# An antibody Fv against the KtrA RCK C-terminal domain

The target is the RCK C-terminal domain of Ktr system potassium uptake protein A from Vibrio alginolyticus. Its site consists mainly of strands bearing both nonpolar and charged side chains, bordered by loop and helical residues.

Target sequence: KRVLEFHPLGSGLAMTEFVVGSRLMGKTLSDLALCKVEGVQVLGYKRGPEIIKAPDMSTTLEIGDLIIVVGPQDKLANKLKSL

Starting Fv: VH: EVQLVQSGAEVKKPGASVKVSCKASGYTSSIPKFHWVRQAPGQGLEWIGGIIPFFDITKYRQKFQGRVTMTADTSTSTVYMELSSLRSEDTAVYYCARRERVYDDENKPRYKVVWGQGTLVTVSS VL: DVQVTQSPSSLSASVGDRVTITCRSSQSVRDLLGYNRLSWYLHKPGKAPQLLIYEGSNRASGVPDRFSGSGSGTDFTLTISSLQPEDFATYYCMQSLDGLNTFGQGTKVEIK

Structure prediction before any mutation:
């Protein structure tokens, strides 16, 4: 249901994209607990044509939002499975 | 559907620089990442580098490091590749490309690559 | 840098033939998630390249079933089960491990 992309950056790091579905709508970026994972940072999100960098972590998620994160590939993959 | 339109052919002298543009239009569901690939006459495909415009991330093949610069204007959805200190062996067709995620009949993600039409750069004395 | 070498450099074949092309990388192209970062492309003169196979074995959108990819790690094979007239072209493998991409030297498939 959620579609993920990984963009390798070298040294086991990647930038990844995932789509907000109905299970995540209404939550905030902070609620996702992405930054609690070592080495993972939220870079921004895309809403329609707009890309918002360094977003306010209190931002409320909407269906169709594309969340952009960076971090170690294995830690990203494991964290995104739990969402 | 994403479409990539490149700038027109260029003729340059050795030692000059060339800047090729690639304008993206159409719908896209992912963060733009563009690649530049060239093919010289009688030669195979050669990857030059790539750019993720929104985060200013570039990566270049070592062979081109120091001679290539990739930039973007996100307001016009245009990426650029500039190659300096041109030599005759830089004569090639230069392509921009973007991987795009699409969905099949079973609503499963698949990939395709959208290419620009190519830009012939001729370097001659 | 990861090097990739194709074999053969060229071949002659007839419509209906089964064609196999191999690609060997100088080191494993399997990433930390277990994906084989190896793709296959088709290229005809005067046209842009076309992605055929990604991640070693996945067919790209719109690619006919006669194209298949197999292998893992360092050794990969592209198979065309029954060559069609539109398949006479040059084929390239490409590794994309760690965000640096390398094309093989190409395999030209010519009509016998």
């Amino acid at each position: 249901k959620r579609v993920l992309e990984f963009h390798p950056l070298g040294s086991g790091l990647a930038m990844t994209e995932f789509v907000v579905g109905s299970r995540l709508m209404g939550k905030t970026l902070s609620d996702l607990a992405l930054c609690k994972v070592e080495g993972v940072q939220v870079l921004g999100y895309k809403r329609g044509p707009e890309i918002i960098k360094a977003p306010d972590m209190s931002t409320t998620l909407e269906i169709g939002d594309l969340i952009i994160v960076v971090g170690p590939q294995d830690k990203l993959a494991n964290k995104l499975k739990s969402l | 559907e994403v479409q990539l339109v490149q700038s027109g052919a260029e003729v340059k002298k050795p030692g000059a620089s060339v800047k090729v543009s690639c304008k993206a239009s159409g719908y896209t569901s992912s963060i733009p990442k563009f690649h530049w690939v060239r093919q010289a006459p009688g030669q195979g495909l050669e990857w030059i580098g790539g750019i993720i415009p929104f985060f200013d991330i570039t990566k270049y093949r070592q062979k081109f490091q120091g001679r290539v610069t990739m930039t973007a204007d996100t307001s016009t959805s245009t990426v650029y590749m500039e190659l300096s200190s041109l030599r005759s062996e830089d004569t090639a067709v230069y392509y921009c490309a973007r991987r795009e995620r699409v969905y099949d009949d079973e609503n499963k993600p698949r990939y395709k690559v959208v290419w620009g039409q190519g830009t012939l750069v001729t370097v001659s004395s | 840098d990861v090097q990739v070498t194709q074999s053969p450099s060229s071949l002659s074949a007839s419509v209906g033939d089964r064609v196999t092309i191999t690609c060997r990388s100088s080191q494993s192209v399997r990433d930390l998630l277990g994906y084989n970062r190896l793709s296959w492309y088709l290229h005809k003169p005067g046209k842009a390249p076309q992605l055929l196979i990604y991640e070693g074995s996945n067919r790209a959108s719109g690619v006919p079933d006669r194209f298949s990819g197999s292998g893992s790690g360092t050794d990969f094979t592209l198979t065309i089960s029954s060559l069609q007239p539109e398949d006479f072209a040059t084929y390239y493998c490409m590794q994309s491990l760690d965000g640096l991409n390398t094309f093989g030297q190409g395999t030209k498939v010519e009509i016998k």

The binding verdicts are computed from structures that are themselves predicted, and nothing is measured. Numbering runs sequentially along each chain, not by an antibody scheme.

Initially, VH I31 rests against target E17, K46, I51, L66 and I68, while VH F55 covers target M15, L43, K53 and I68. VH R99 forms a salt bridge with target E5, and VL L33 meets target F6 and A77.

## The loops over the target's strands

Variant 1 changes I to N at position 52 of VH and D to Q at position 98 of VL. The isoleucine lies against target M15, and the aspartate grazes target P8, L9 and G10. The predicted binding verdict is much worsened, so the starting design stays. No reliable pose emerges. A polar amide may be a poor partner for methionine, but the two changes cannot be separated.

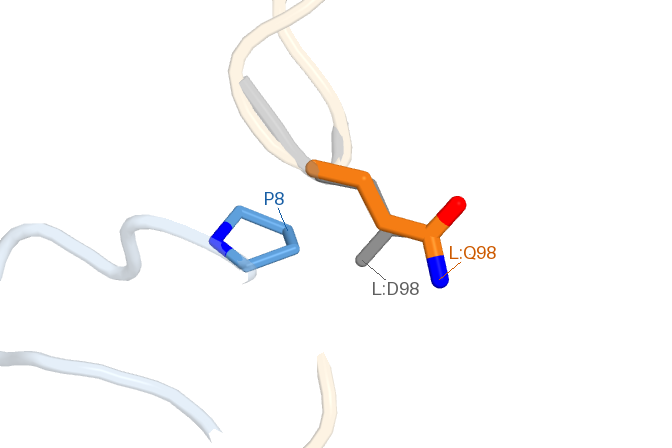
D to Q at VL position 98 near target P8, with the old binder laid onto the new pose (old side chain gray, new orange, target blue). Here and below, any dashes link polar atoms that lie close in one sampled model; the text counts only contacts that most of the models share.

Variant 2 changes I to V at position 31 of VH and R to K at position 37 of VL. The isoleucine touches target E17, K46, I51, L66 and I68, whereas the arginine has no stable partner. This variant is predicted to be a worse binder than the best design so far and is dropped. Its pose is uncertain, so contacts cannot show which of these conservative changes matters.

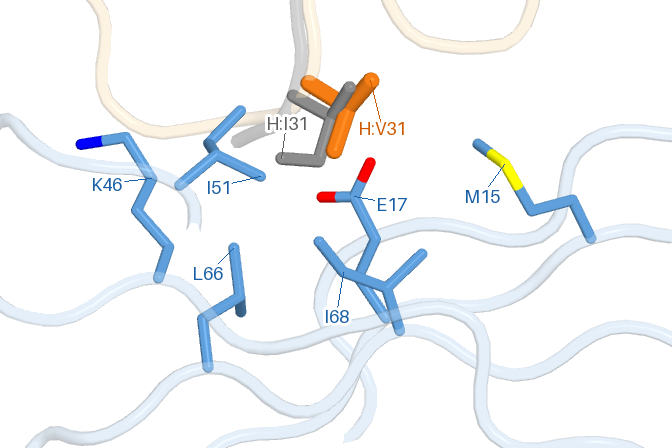
I to V at VH position 31, among target M15, E17, K46, I51, L66 and I68.

Variant 3 changes S to D at position 96 of VL, a CDR-L3 residue without consistent target contact. The expected effect on affinity is strongly beneficial, and the change is kept. The aspartate only brushes target P8. Elsewhere, VH K33 gains packing with target H7 and a salt bridge to target E17, and VL R37 hydrogen-bonds to the backbone of target F6. VH I31 loses target L66, and VH R99 its bridge to target E5. The benefit is probably indirect, perhaps because the carboxylate helps position basic side chains of the binder.

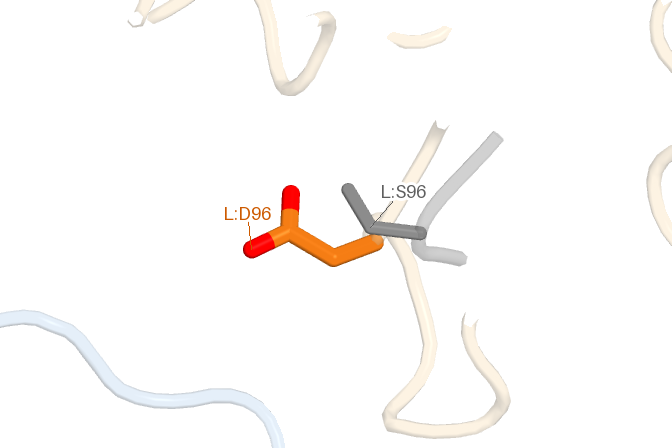
S to D at VL position 96, with no target residue close enough to draw.

Variant 4 changes F to V at position 54 and N to Y at position 107, both in VH. The phenylalanine contacts target I51 and makes a backbone hydrogen bond to target K53; the asparagine has no regular contact. Under these changes, predicted affinity moves downward, and the pair is discarded. The valine touches both target residues but lacks the hydrogen bond. The tyrosine reaches target I63 and G64 and makes a backbone hydrogen bond to target R2, while VH K33 loses target H7. The new CDR-H3 contacts may pull the Fv out of position, though neither change is isolated here.

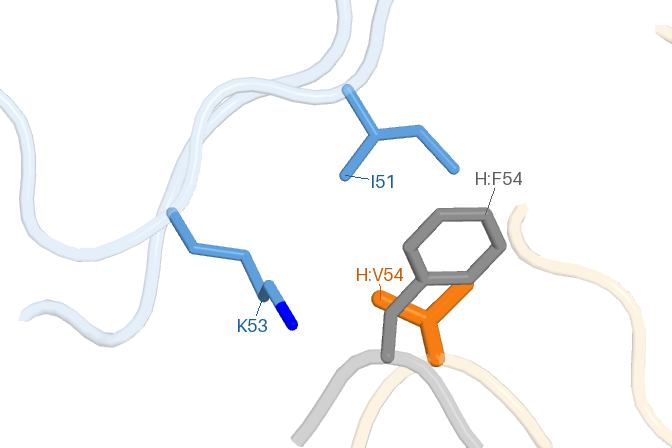
F to V at VH position 54, beside target I51 and K53.

Variant 5 changes K to E at position 59 of VH, where the lysine now skims target L9 and G10. The computed verdict on binding is greatly worsened, and the lysine stays. The glutamate settles against target L9, but the salt bridge from VH K33 to target E17 disappears, as does the packing of VH F55 on target M15. Added negative charge plausibly suits this surface poorly, since the target already presents E5 and E17.

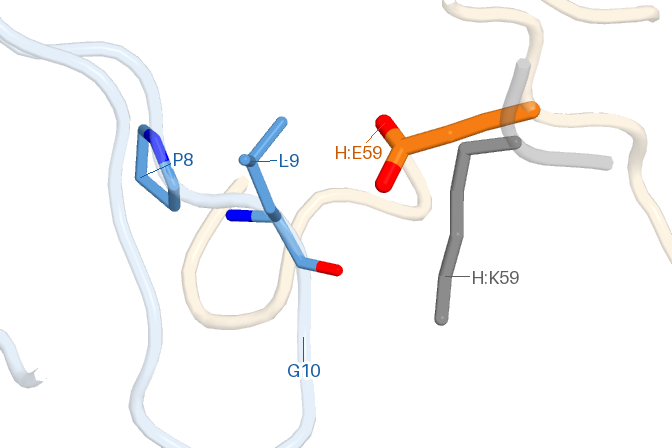
K to E at VH position 59, near target P8, L9 and G10.

Variant 6 changes T to S at position 28 and F to V at position 54, both in VH. The old residues make backbone hydrogen bonds to target K46 and K53, respectively, and the phenylalanine also touches target I51. This variant is modelled as a slightly better binder than the best design so far, and both changes carry forward. Both bonds persist, and the valine lies against target I51 and K53. Backbone bonding may explain why smaller side chains are tolerated, but the small gain cannot be assigned to either.

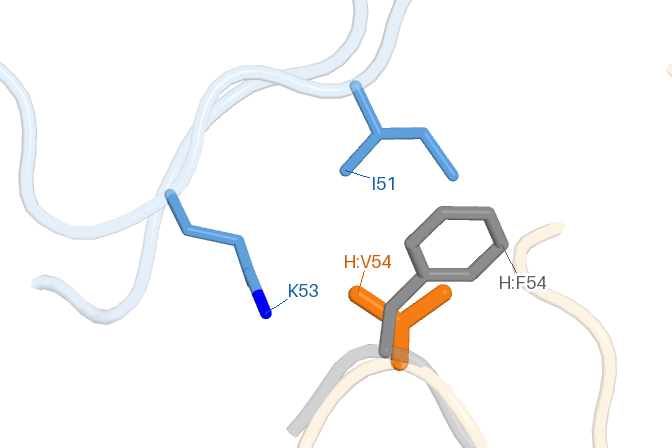
F to V at VH position 54, with target I51 and K53.

## CDR-L1 and the surface around target E5 and F6

Variant 7 changes L to Y at position 32 and L to V at position 97, both in VL. The first leucine rests on the target's helical Q73 and D74, and the second grazes target P8 and Q73. The predicted effect on affinity is beneficial, and both changes are retained. Each new residue keeps the same partners, so the contacts offer no clear explanation. Tyrosine may suit the polar helix surface better than leucine, but its contribution is not isolated.

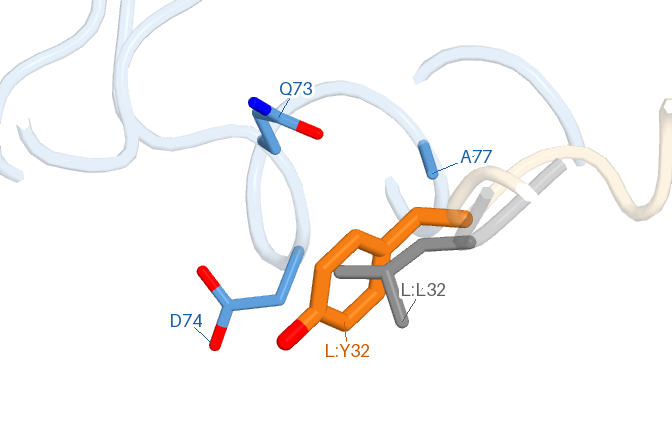
L to Y at VL position 32, beside target Q73, D74 and A77.

Variant 8 changes Y to T at position 32 and Y to N at position 35, both in VL. The former tyrosine covers target Q73 and D74, while the latter just reaches target K1. Under these changes, computed affinity hardly moves, and both tyrosines stay. The threonine lightly touches target F6, Q73, A77 and K81, and the asparagine has no lasting contact. Neither ring appears essential.

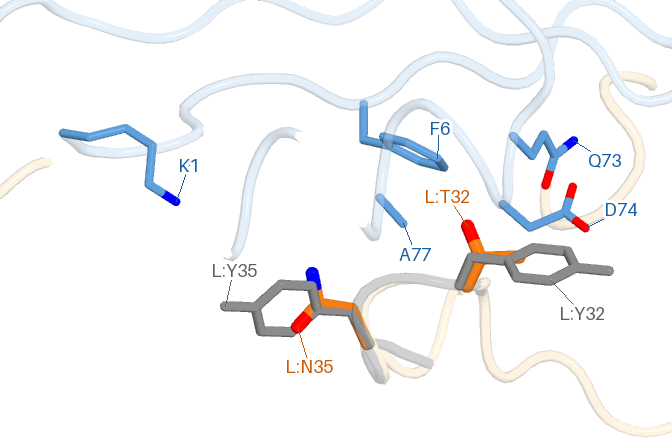
Y to T at VL position 32 and Y to N at VL position 35, with target K1, F6, Q73, D74 and A77.

Variant 9 changes S to Q at position 30 of VH, where the serine makes marginal contact with target E5, E17 and K46. The predicted binding verdict is steady, so the change is not adopted. The glutamine hydrogen-bonds to target E5, but VH Y27 loses target P49 and VL D31 loses target F6. These losses, or the cost of ordering a longer side chain, may offset the new bond.

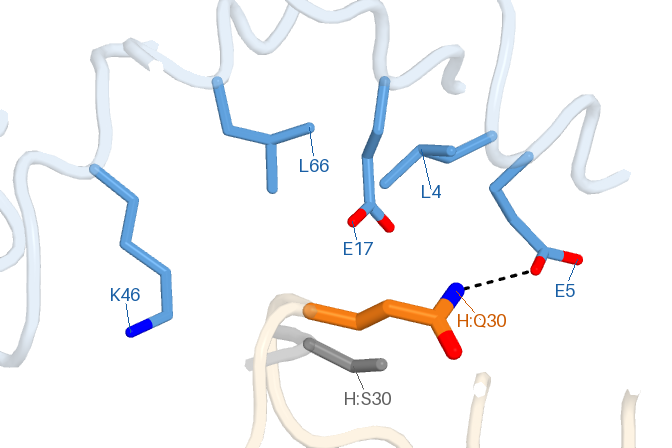
S to Q at VH position 30, among target L4, E5, E17, K46 and L66.

Variant 10 changes Y to K at position 32 and R to F at position 37, both in VL. The tyrosine contacts target Q73 and D74; the arginine hydrogen-bonds to the backbone of target F6 and leans on target P8. This variant is predicted to bind far worse than the best design so far and is rejected. The lysine keeps only target D74. The phenylalanine contacts target F6 and P8, but its ring cannot supply the hydrogen bond. That loss is a plausible cause, although the lysine may contribute.

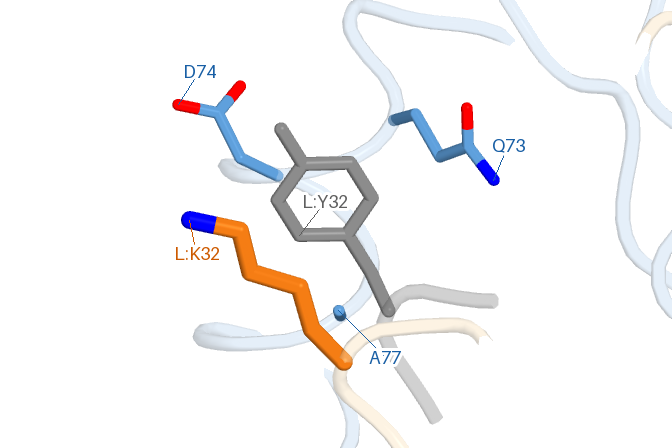
Y to K at VL position 32, near target Q73, D74 and A77.

Variant 11 changes D to N at position 31 of VL, which sits against target F6. No appreciable effect on affinity is expected, and the aspartate remains. The asparagine only brushes that ring. VH K33 trades its bridge to target E17 for a hydrogen bond to target H7, VL R37 loses target F6 and P8, and VL Y32 gains target F6. The new contacts may compensate, suggesting that neither lost polar interaction is indispensable.

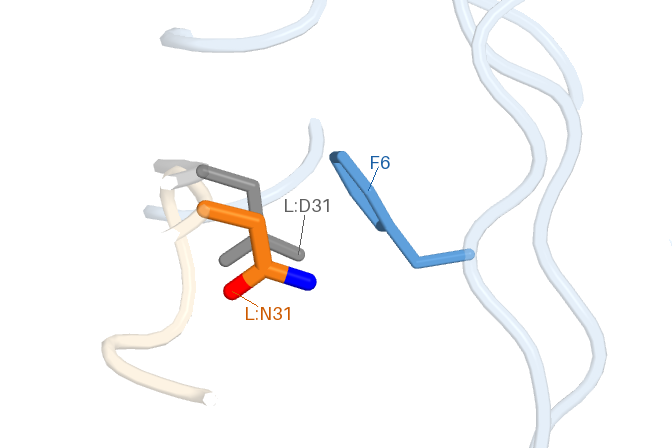
D to N at VL position 31, beside target F6.

Variant 12 changes R to M at position 101 of VH, a CDR-H3 residue lying on target L4. Under this change, predicted affinity moves slightly downward, and the arginine is kept. Methionine preserves the packing, but VH S28 loses its backbone bond to target K46 and VH Y27 leaves target P49. The positive charge may be modestly useful near target E5.

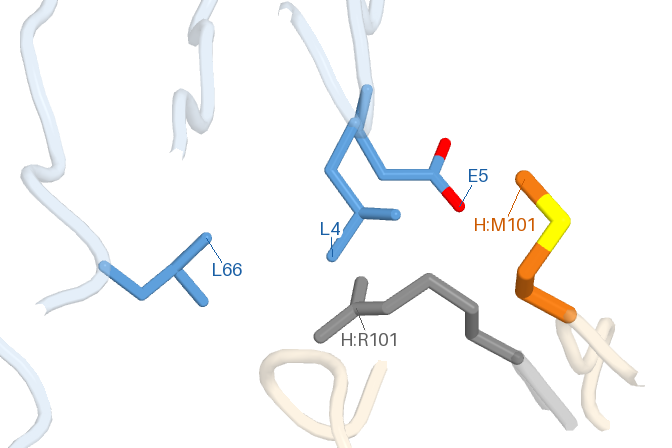
R to M at VH position 101, with target L4, E5 and L66.

## CDR-H1 and CDR-H2 around target I51

Variant 13 changes P to F at position 32 and K to W at position 59, both in VH. The proline grazes target I51, and the lysine target L9 and G10. The modelled binding verdict is steady, and neither change is adopted. The phenylalanine finds no stable partner, while the tryptophan rests on target L9. Unless the changes cancel, lysine is dispensable here, which suggests that the earlier glutamate's predicted penalty comes from adding an acid more than from removing a base.

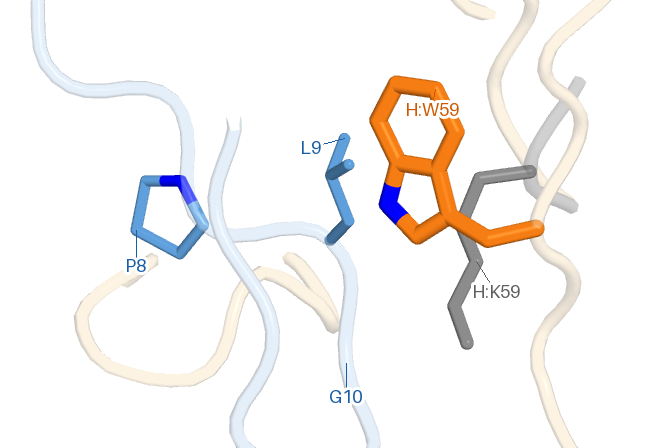
K to W at VH position 59, near target P8, L9 and G10.

Variant 14 changes V back to F at position 54 of VH. The valine touches target I51 and K53, with a backbone hydrogen bond to the latter. This variant is predicted to be about as good a binder as the best design so far, and valine stays. Phenylalanine keeps the bond and the contact with target I51, so side-chain size seems to matter little.

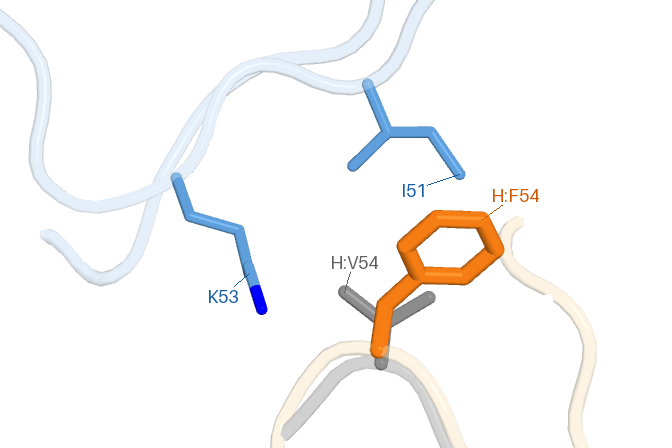
V to F at VH position 54, beside target I51 and K53.

Variant 15 changes I to V at position 31 of VH, where isoleucine now contacts target E17, K46, I51 and I68. The computed effect on affinity is beneficial, and the change carries forward. Valine nestles against target M15, E17, I51 and I68 and makes a backbone hydrogen bond to target E17, while VH Y27 gains a hydrogen bond to target K46. The shorter side chain probably lets CDR-H1 seat more closely. The predicted loss in variant 2 may therefore reflect its VL lysine or its different background.

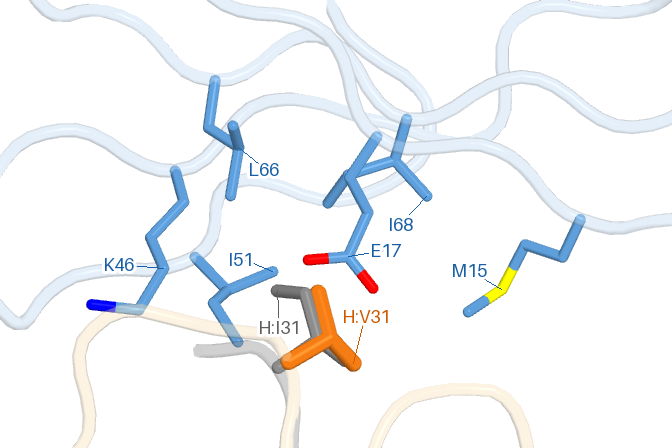
I to V at VH position 31, surrounded by target M15, E17, K46, I51, L66 and I68.

Variant 16 changes V to F at position 54 of VH in this new background, where valine still contacts target I51 and K53 and makes its backbone bond. Under this change, expected affinity is essentially unmoved, and valine is retained. Phenylalanine again holds target I51 and the bond to target K53. VH Y27, V31 and K33 lose interactions with target K46, M15 and E17, respectively, possibly balanced by VL Y35 and E55 engaging target K1.

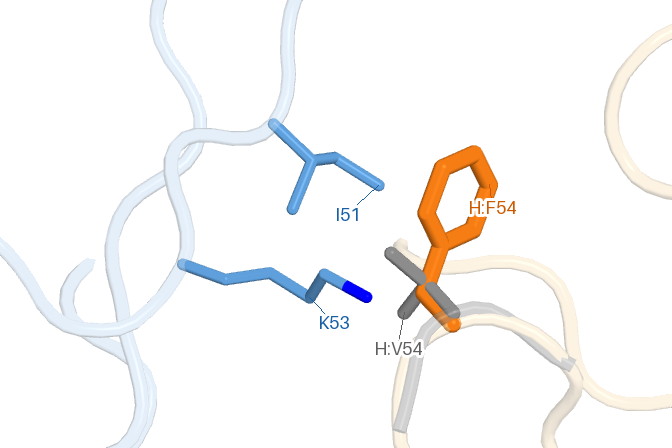
V to F at VH position 54, next to target I51 and K53.

## The whole interface

Variant 15 is the best design overall, with a confidently modelled interface and far better predicted binding than the start. It carries S28, V31 and V54 in VH, and Y32, D96 and V97 in VL.

Final Fv: VH: EVQLVQSGAEVKKPGASVKVSCKASGYSSSVPKFHWVRQAPGQGLEWIGGIIPVFDITKYRQKFQGRVTMTADTSTSTVYMELSSLRSEDTAVYYCARRERVYDDENKPRYKVVWGQGTLVTVSS VL: DVQVTQSPSSLSASVGDRVTITCRSSQSVRDYLGYNRLSWYLHKPGKAPQLLIYEGSNRASGVPDRFSGSGSGTDFTLTISSLQPEDFATYYCMQDVDGLNTFGQGTKVEIK

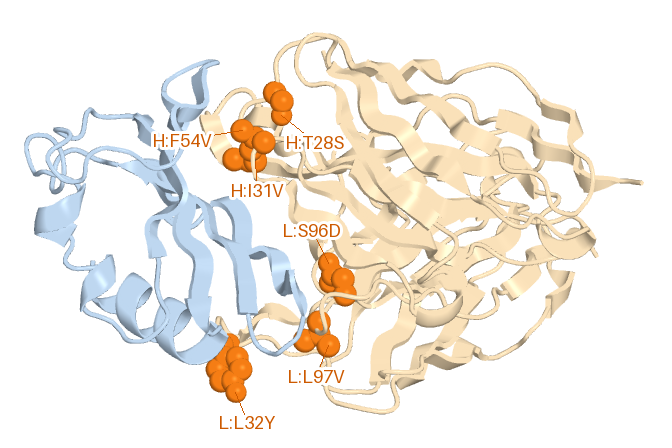
The final complex, with the target pale blue, the binder pale orange and side chains that differ from the start as orange spheres.

The predictions favor nonpolar cover for target M15, L43, I51 and I68, supplied by VH V31, I52 and F55. Valine is preferred to isoleucine at VH position 31, whereas VH position 54 accepts valine or phenylalanine, each able to make the backbone bond to target K53. Around this core, basic side chains suit the target's acids: VH K33 pairs with target E17, and VH R99 and R101 with target E5. VH Y27 and S28 hydrogen-bond to target K46.

In VL, the predictions favor aspartate at position 96 despite its minimal contact, along with a nonpolar L33 on target F6 and R37 bonding to that residue's backbone. VL position 32 accommodates tyrosine or threonine. They disfavor glutamate at VH position 59 and, mildly, methionine at VH position 101. Asparagine at VH position 52 and lysine or phenylalanine at VL position 37 also warrant caution, although each appears only alongside another change.